# Nanobody design against a Lachnospiraceae putative Se/S carrier protein-like domain-containing protein

Target sequence, possibly a single domain of the protein: MADNGHDFITTFFSHYGAMRYKKKCDEYQIKAKLMPVPRNLSSSCGTCVGSDRLADNVLSDPSVTDEIEQIFALDEVEKNGKTQKEYQLIFPK

Starting nanobody (VHH), numbered sequentially along the chain: DVQLQESGGGLVQAGGSLRLSCAASGSISSFNIMGWWRQAPGKEREFVARIDDRGNTVLADSVKGRFTISIDSAENTLALQMNRLKPEDTAVYYCFAIGRRFYWGQGTQVTVSS

Predicted structure:
Amino acid sequence: MADNGHDFITTFFSHYGAMRYKKKCDEYQIKAKLMPVPRNLSSSCGTCVGSDRLADNVLSDPSVTDEIEQIFALDEVEKNGKTQKEYQLIFPK
Amino acid sequence: DVQLQESGGGLVQAGGSLRLSCAASGSISSFNIMGWWRQAPGKEREFVARIDDRGNTVLADSVKGRFTISIDSAENTLALQMNRLKPEDTAVYYCFAIGRRFYWGQGTQVTVSS
Repeated sequence: MADNGHDFITTFFSHYGAMRYKKKCDEYQIKAKLMPVPRNLSSSCGTCVGSDRLADNVLSDPSVTDEIEQIFALDEVEKNGKTQKEYQLIFPK
Repeated sequence: DVQLQESGGGLVQAGGSLRLSCAASGSISSFNIMGWWRQAPGKEREFVARIDDRGNTVLADSVKGRFTISIDSAENTLALQMNRLKPEDTAVYYCFAIGRRFYWGQGTQVTVSS
């Protein structure tokens, strides 16, 4: 239901942070897209980055991570007796 | 806050094995993601492996089939089992965690001689 075709969604304190994160993902050849924050998620800025994997190489750079507000991972959950995919908060915990 | 401390590094011959450990000053159950990064001289840090709080693992292509990442909840440690080591695995290995913040260890040297 909340599957936007991305395994991870990262939200930011500012649009600038989202743009920097996306640029860094490109430098490491990590597939990532700037997109509006999905309706069921809340953030300080309306723009987030969806990606196919956790951007591990980017997360080593404090100048990028200082702007990260939240990271969500798409995971299976049980709801009403059925297994479905929902974004789960993995940062901050 | 939380501190991460690596151990188990050292000198090993090519083809050999090493097991790295990362101890956390707080409960590792408080992290959603833990992992390992490494940095060879003159290179940028590179991802090695990660494990989430459900036990799902991801390894870099360069180490798949040779390295295994695991959590020992009883010992409150993250481990990296490194087998069939190659000289190109020589690096400082850093423990990494995602929880309330991003956490990094100070690193442990692994040297693989031919």

All structures and outcomes here are computed predictions, and none has been checked by experiment.

## CDR3 and target K93

The first candidate carries G99F in the nanobody's CDR3 and ranks lower than the starting design, which remains the template, the best design so far. In the template, the backbone of G99 forms a hydrogen bond with the backbone of target K93. With phenylalanine there, the nanobody has no reliable predicted placement, so its new contacts are unknown. A large ring may be hard to fit where two main chains approach closely.

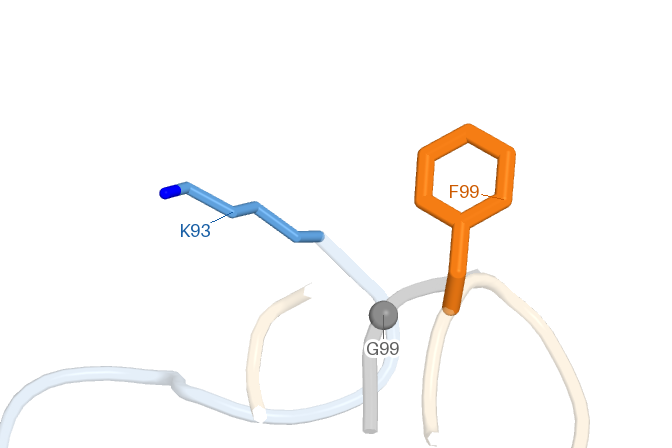
G99F beside target K93, with the old side chain in gray, the new one in orange and the target in blue. Here and below, any dashes link polar atoms that lie close in one sampled model; only those that persist from model to model count as bonds in the text.

G99R, at the same position, is also a predicted loss. Arginine is more flexible than phenylalanine, yet the complex is again uncertain. Its positive charge could be unwelcome near target K93, although added bulk would account for both results.

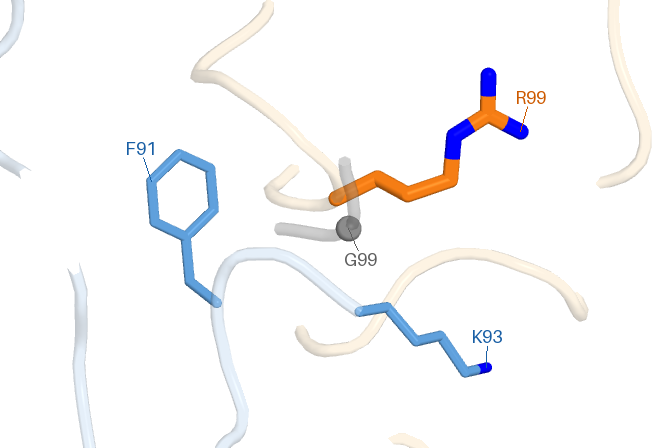
G99R with target residues F91 and K93.

G99Y gives a poorer predicted binder than the template. Tyrosine offers a hydroxyl group that phenylalanine lacks, but no dependable binding mode emerges. This suggests that the backbone bond to target K93 relies on glycine's small size or conformational freedom.

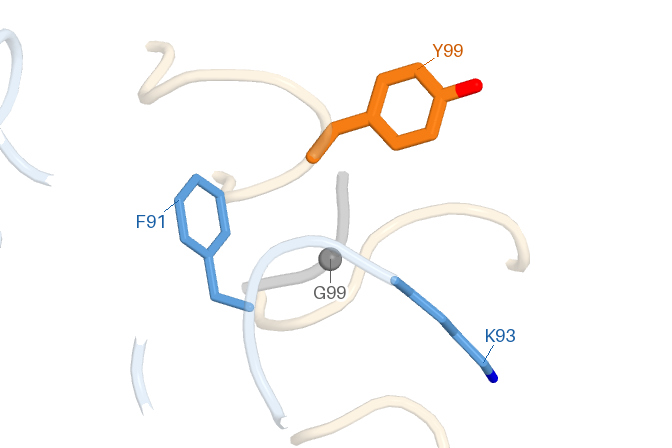
G99Y with target residues F91 and K93.

## CDR1, CDR2 and the surface around target L54

The next candidate pairs R50H in CDR2 with G99V in CDR3 and is inferior by the score. In the template, R50 lies against target L54 and forms a salt bridge with target D56. Histidine is shorter and mostly uncharged, while valine puts a branched side chain at position 99. Either swap could explain why the complex becomes poorly defined.

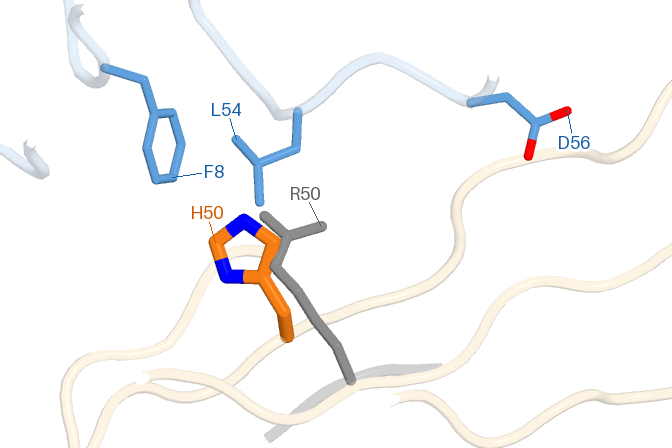
R50H near target residues F8, L54 and D56.

Swapping two CDR1 residues, F31I and I33R, brings a predicted loss. The template's F31 makes a backbone hydrogen bond to target K93, and its I33 rests on target L54. The candidate cannot be placed with confidence. A charged arginine may be a poor partner for that leucine, but its effect cannot be separated from that of F31I.

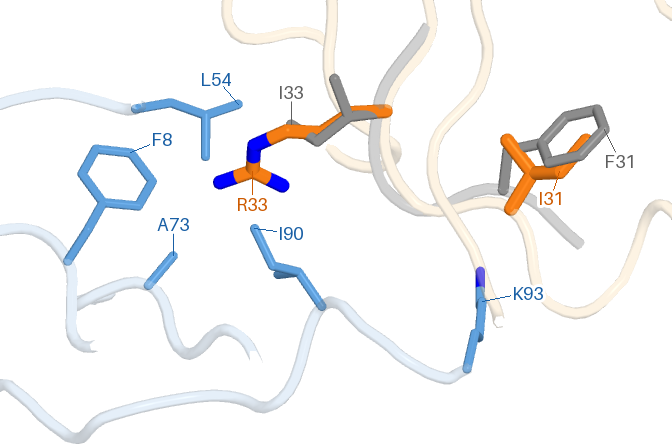
I33R and F31I laid onto the template's pose, with target F8, L54, A73, I90 and K93.

R50K, made alone in CDR2, ranks lower. Lysine retains the positive charge that pairs with target D56, yet the binding geometry becomes uncertain. Charge alone therefore seems insufficient. Arginine's longer reach and flat guanidinium group may be what let it engage both target D56 and target L54.

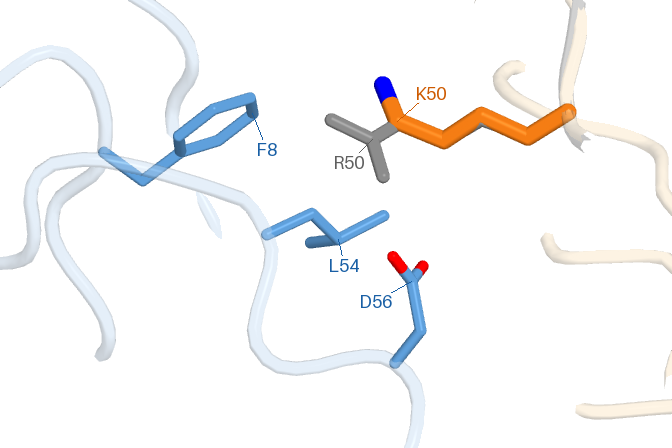
R50K laid onto the template's pose, with target F8, L54 and D56.

Combining F31L in CDR1 with F96D in CDR3 yields a poorer predicted binder. In the template, F31 bonds to target K93 through its backbone, which leucine could in principle also do, and F96 has no consistent target contact. These contacts do not explain the loss, and the candidate offers no trustworthy pose to inspect.

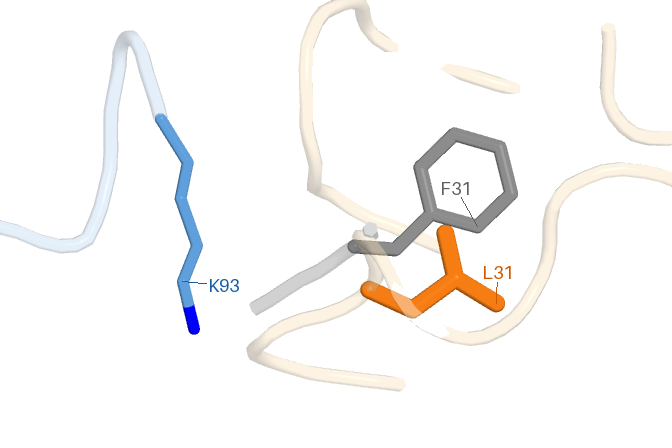
F31L beside target K93.

N32T and I33F, both in CDR1, together give a predicted gain. Where N32 lay against target I90 and K93, T32 rests on I90 and forms a hydrogen bond to its backbone. Nanobody residue 33 shifts its contact from target L54 to I90, and nanobody S29 loses a backbone hydrogen bond to target K93. Threonine, with both a hydroxyl and a methyl group, plausibly suits a strand that offers backbone atoms beside a hydrophobic side chain. The gain nevertheless belongs to the pair, and both swaps enter the template.

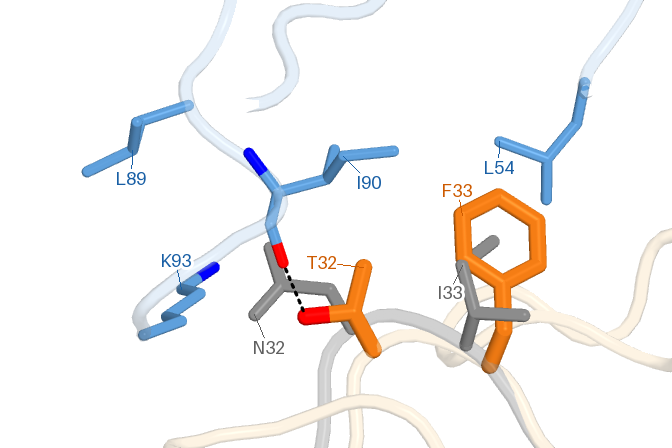
N32T and I33F with target residues L54, L89, I90 and K93.

On this new template, the CDR2 swap R50S causes a large predicted loss. Serine has neither the charge for a salt bridge with target D56 nor the length that lets arginine lie along target L54, and no convincing complex is predicted. As with lysine, the result points to a specific need for arginine.

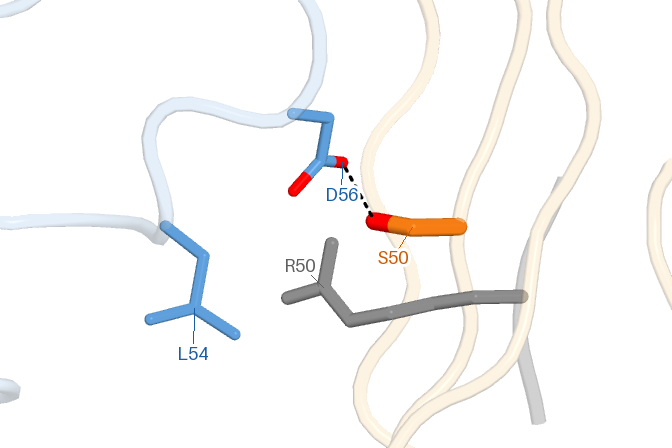
R50S with target residues L54 and D56.

## CDR1, CDR3 and the target's C-terminal segment

S30D in CDR1 ranks about level with the template and is not kept. Both serine and aspartate only graze target K93. An acidic residue might be expected to pair with that lysine, but no salt bridge appears, probably because position 30 is too peripheral.

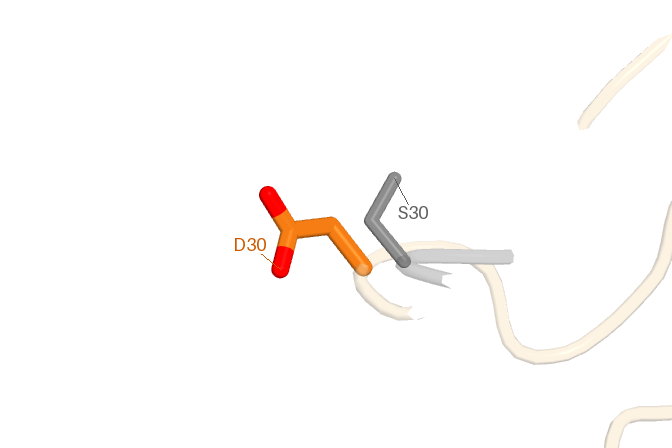
S30D, with no target residue near enough to be drawn.

A candidate with R101K and F102M in CDR3 ranks far lower. The template's R101 has only marginal contact with target F91, whereas its F102 sits against target L59, T65, I71 and F91, a largely hydrophobic patch. The candidate's placement is unresolved. Trading a rigid ring for flexible methionine is the likelier cause, though the swaps are not tested separately.

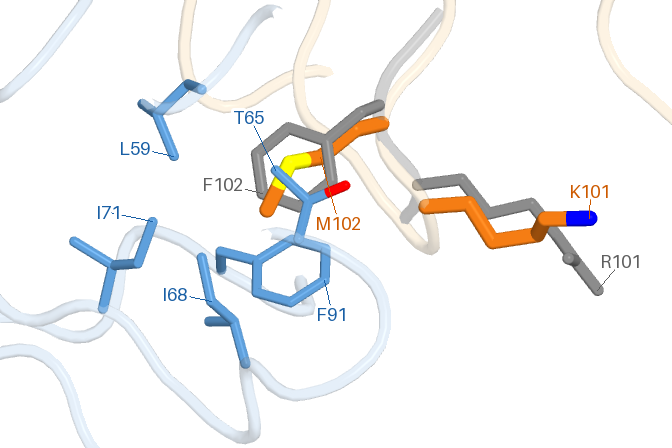
F102M and R101K with target L59, T65, I68, I71 and F91.

S30T in CDR1 with F102L in CDR3 is far inferior by the score. The template's S30 merely brushes target K93, so suspicion again falls on position 102, without proof. Leucine is hydrophobic but smaller than phenylalanine and has no flat face to set against the patch around target F91. The predicted complex is too uncertain to show what it does instead.

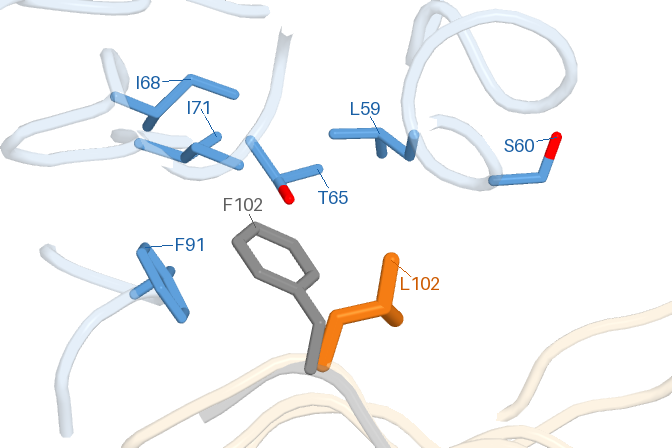
F102L with target L59, S60, T65, I68, I71 and F91.

G99E in CDR3 makes a much poorer predicted binder. Glutamate could in principle complement target K93, but the pose that held glycine's backbone bond to that residue is no longer reliably predicted. Acidic, basic and aromatic replacements have now all lost, which suggests a constraint of space or backbone shape more than of charge.

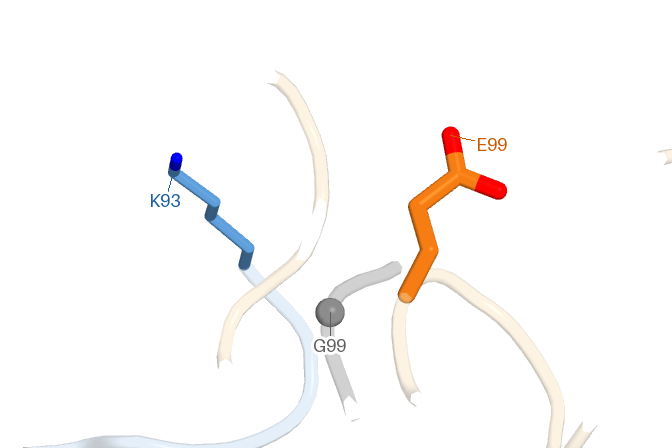
G99E beside target K93.

S30R in CDR1 and R100Q in CDR3 leave the ranking essentially unchanged, and neither is carried forward. R30, like serine, makes only glancing contact with target K93. Q100 preserves the main-chain hydrogen bond that R100 makes with the backbone of K93 and also leans against that residue, with no evident net benefit.

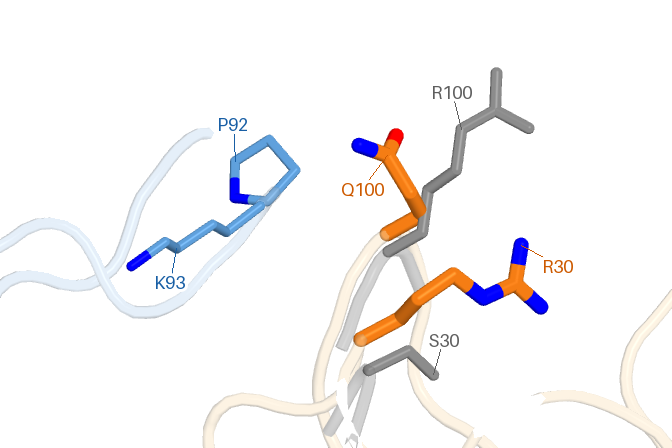
R100Q and S30R with target residues P92 and K93.

Removing that CDR3 side chain with R100G is a predicted loss. Position 100 gives up its backbone bond to target K93 and only skims target F91, P92 and K93, while nanobody F102 loses contact with target I71. Hydrogen bonds appear from the backbones of nanobody S29 and F31 to target K93, and from nanobody R45 to the backbone of target S60, but they do not compensate. A second glycine beside G99 may leave the loop too flexible.

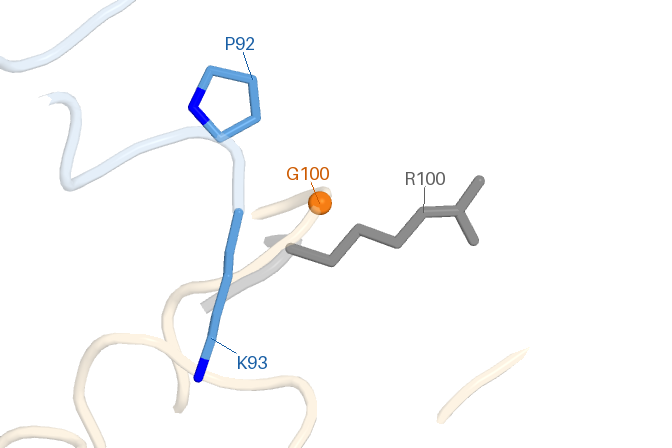
R100G with target residues P92 and K93.

T32V in CDR1 ranks lower than the template. Valine has nearly the shape of threonine but has a methyl in place of the hydroxyl, so its side chain cannot hydrogen-bond to the backbone of target I90. The candidate has no well-defined pose. The comparison suggests that the polar bond matters and that hydrophobic contact with I90 is not enough.

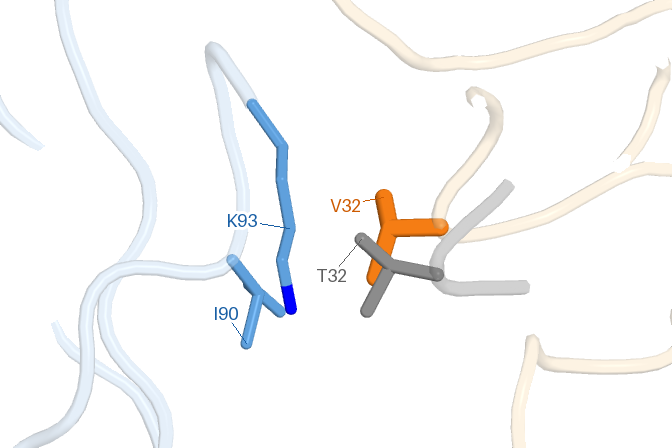
T32V with target residues I90 and K93.

## Hydrophobic contacts around target L54 and L59

F96L in CDR3 gives a better predicted binder and joins the template. F96 made only slight contact with target D56, whereas L96 settles against L59 in a target helix. The smaller, branched side chain appears to fit this hydrophobic surface more readily. The gain comes even though nanobody F102 loses its contact with target I71.

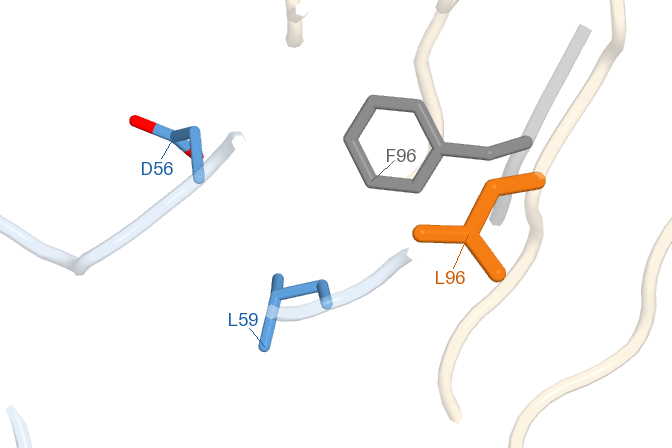
F96L with target residues D56 and L59.

F33I, which restores the starting residue in CDR1, is superior by the score and is carried forward. F33 lay against target L54 and I90 in the template, while I33 hardly reaches either, so the contacts do not explain the gain. The result hints that N32T drove the earlier paired improvement, although that comparison was made before F96L was present.

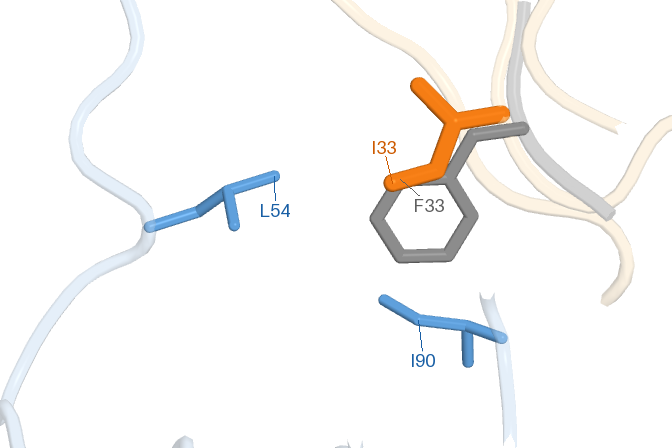
F33I with target residues L54 and I90.

G99I and F102H, both in CDR3, produce a large predicted loss, and the template stands. Isoleucine adds bulk where G99 bonds to the backbone of target K93. Histidine puts a smaller, more polar ring where F102 meets target L59, T65 and F91. No credible pose is predicted, and either swap or both could be responsible.

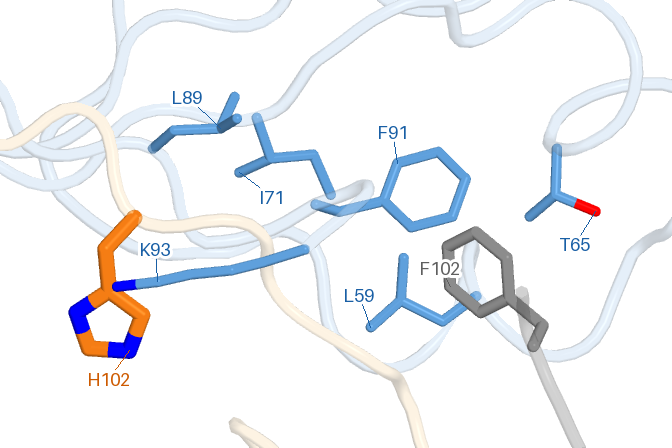
F102H laid onto the template's pose, with target L59, T65, I71, L89, F91 and K93.

## The whole interface

The best design overall is the template obtained after F33I: DVQLQESGGGLVQAGGSLRLSCAASGSISSFTIMGWWRQAPGKEREFVARIDDRGNTVLADSVKGRFTISIDSAENTLALQMNRLKPEDTAVYYCLAIGRRFYWGQGTQVTVSS

It differs from the start only by N32T and F96L, yet ranks far higher and has a confidently predicted interface.

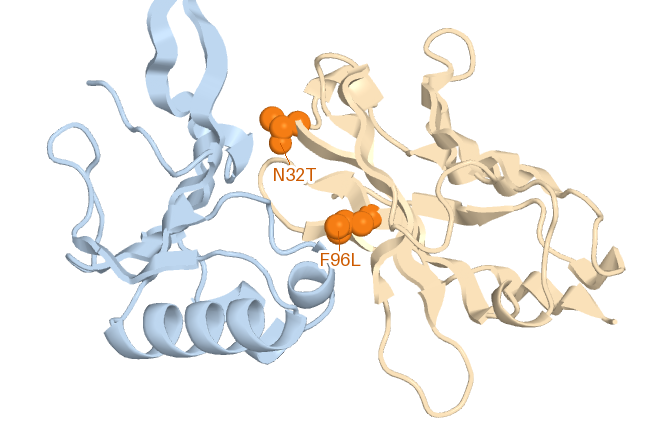
The final complex, with the target in pale blue, the nanobody in pale orange and the changed side chains, T32 and L96, as orange spheres.

Along the target's C-terminal segment, the predictions favor hydrogen bonds to the backbone. Nanobody position 32 is best served by threonine, which bonds to target I90 and lies against I90 and K93. Nanobody G99 and R100 both pair with the main chain of target K93. Position 99 favors glycine over every replacement tried, whereas position 100 appears to tolerate glutamine but fares worse with glycine.

On the hydrophobic patch, the predictions favor phenylalanine at nanobody position 102, against target L59, T65 and F91, although its replacements were only tested alongside other swaps. Leucine at 96 and isoleucine at 33 each outrank phenylalanine in single swaps, so a larger side chain is not automatically better. At target L54 and D56, the preferred partner is arginine at nanobody position 50, which supplies both nonpolar contact and a salt bridge.

Other contacts are part of the modelled interface but were never varied. Nanobody R54 forms a salt bridge with target D75, nanobody I98 rests on target F91, and framework residues W37, R45, F47 and W104 together cover target D56, N57, L59 and S60. Nanobody position 30, at the edge, seems to matter little. The changes that the predictions most consistently disfavor are adding a side chain at 99, replacing the arginine at 50 even with lysine, and giving up the phenyl ring at 102. They also argue against removing the hydroxyl at 32 or placing glycine at 100.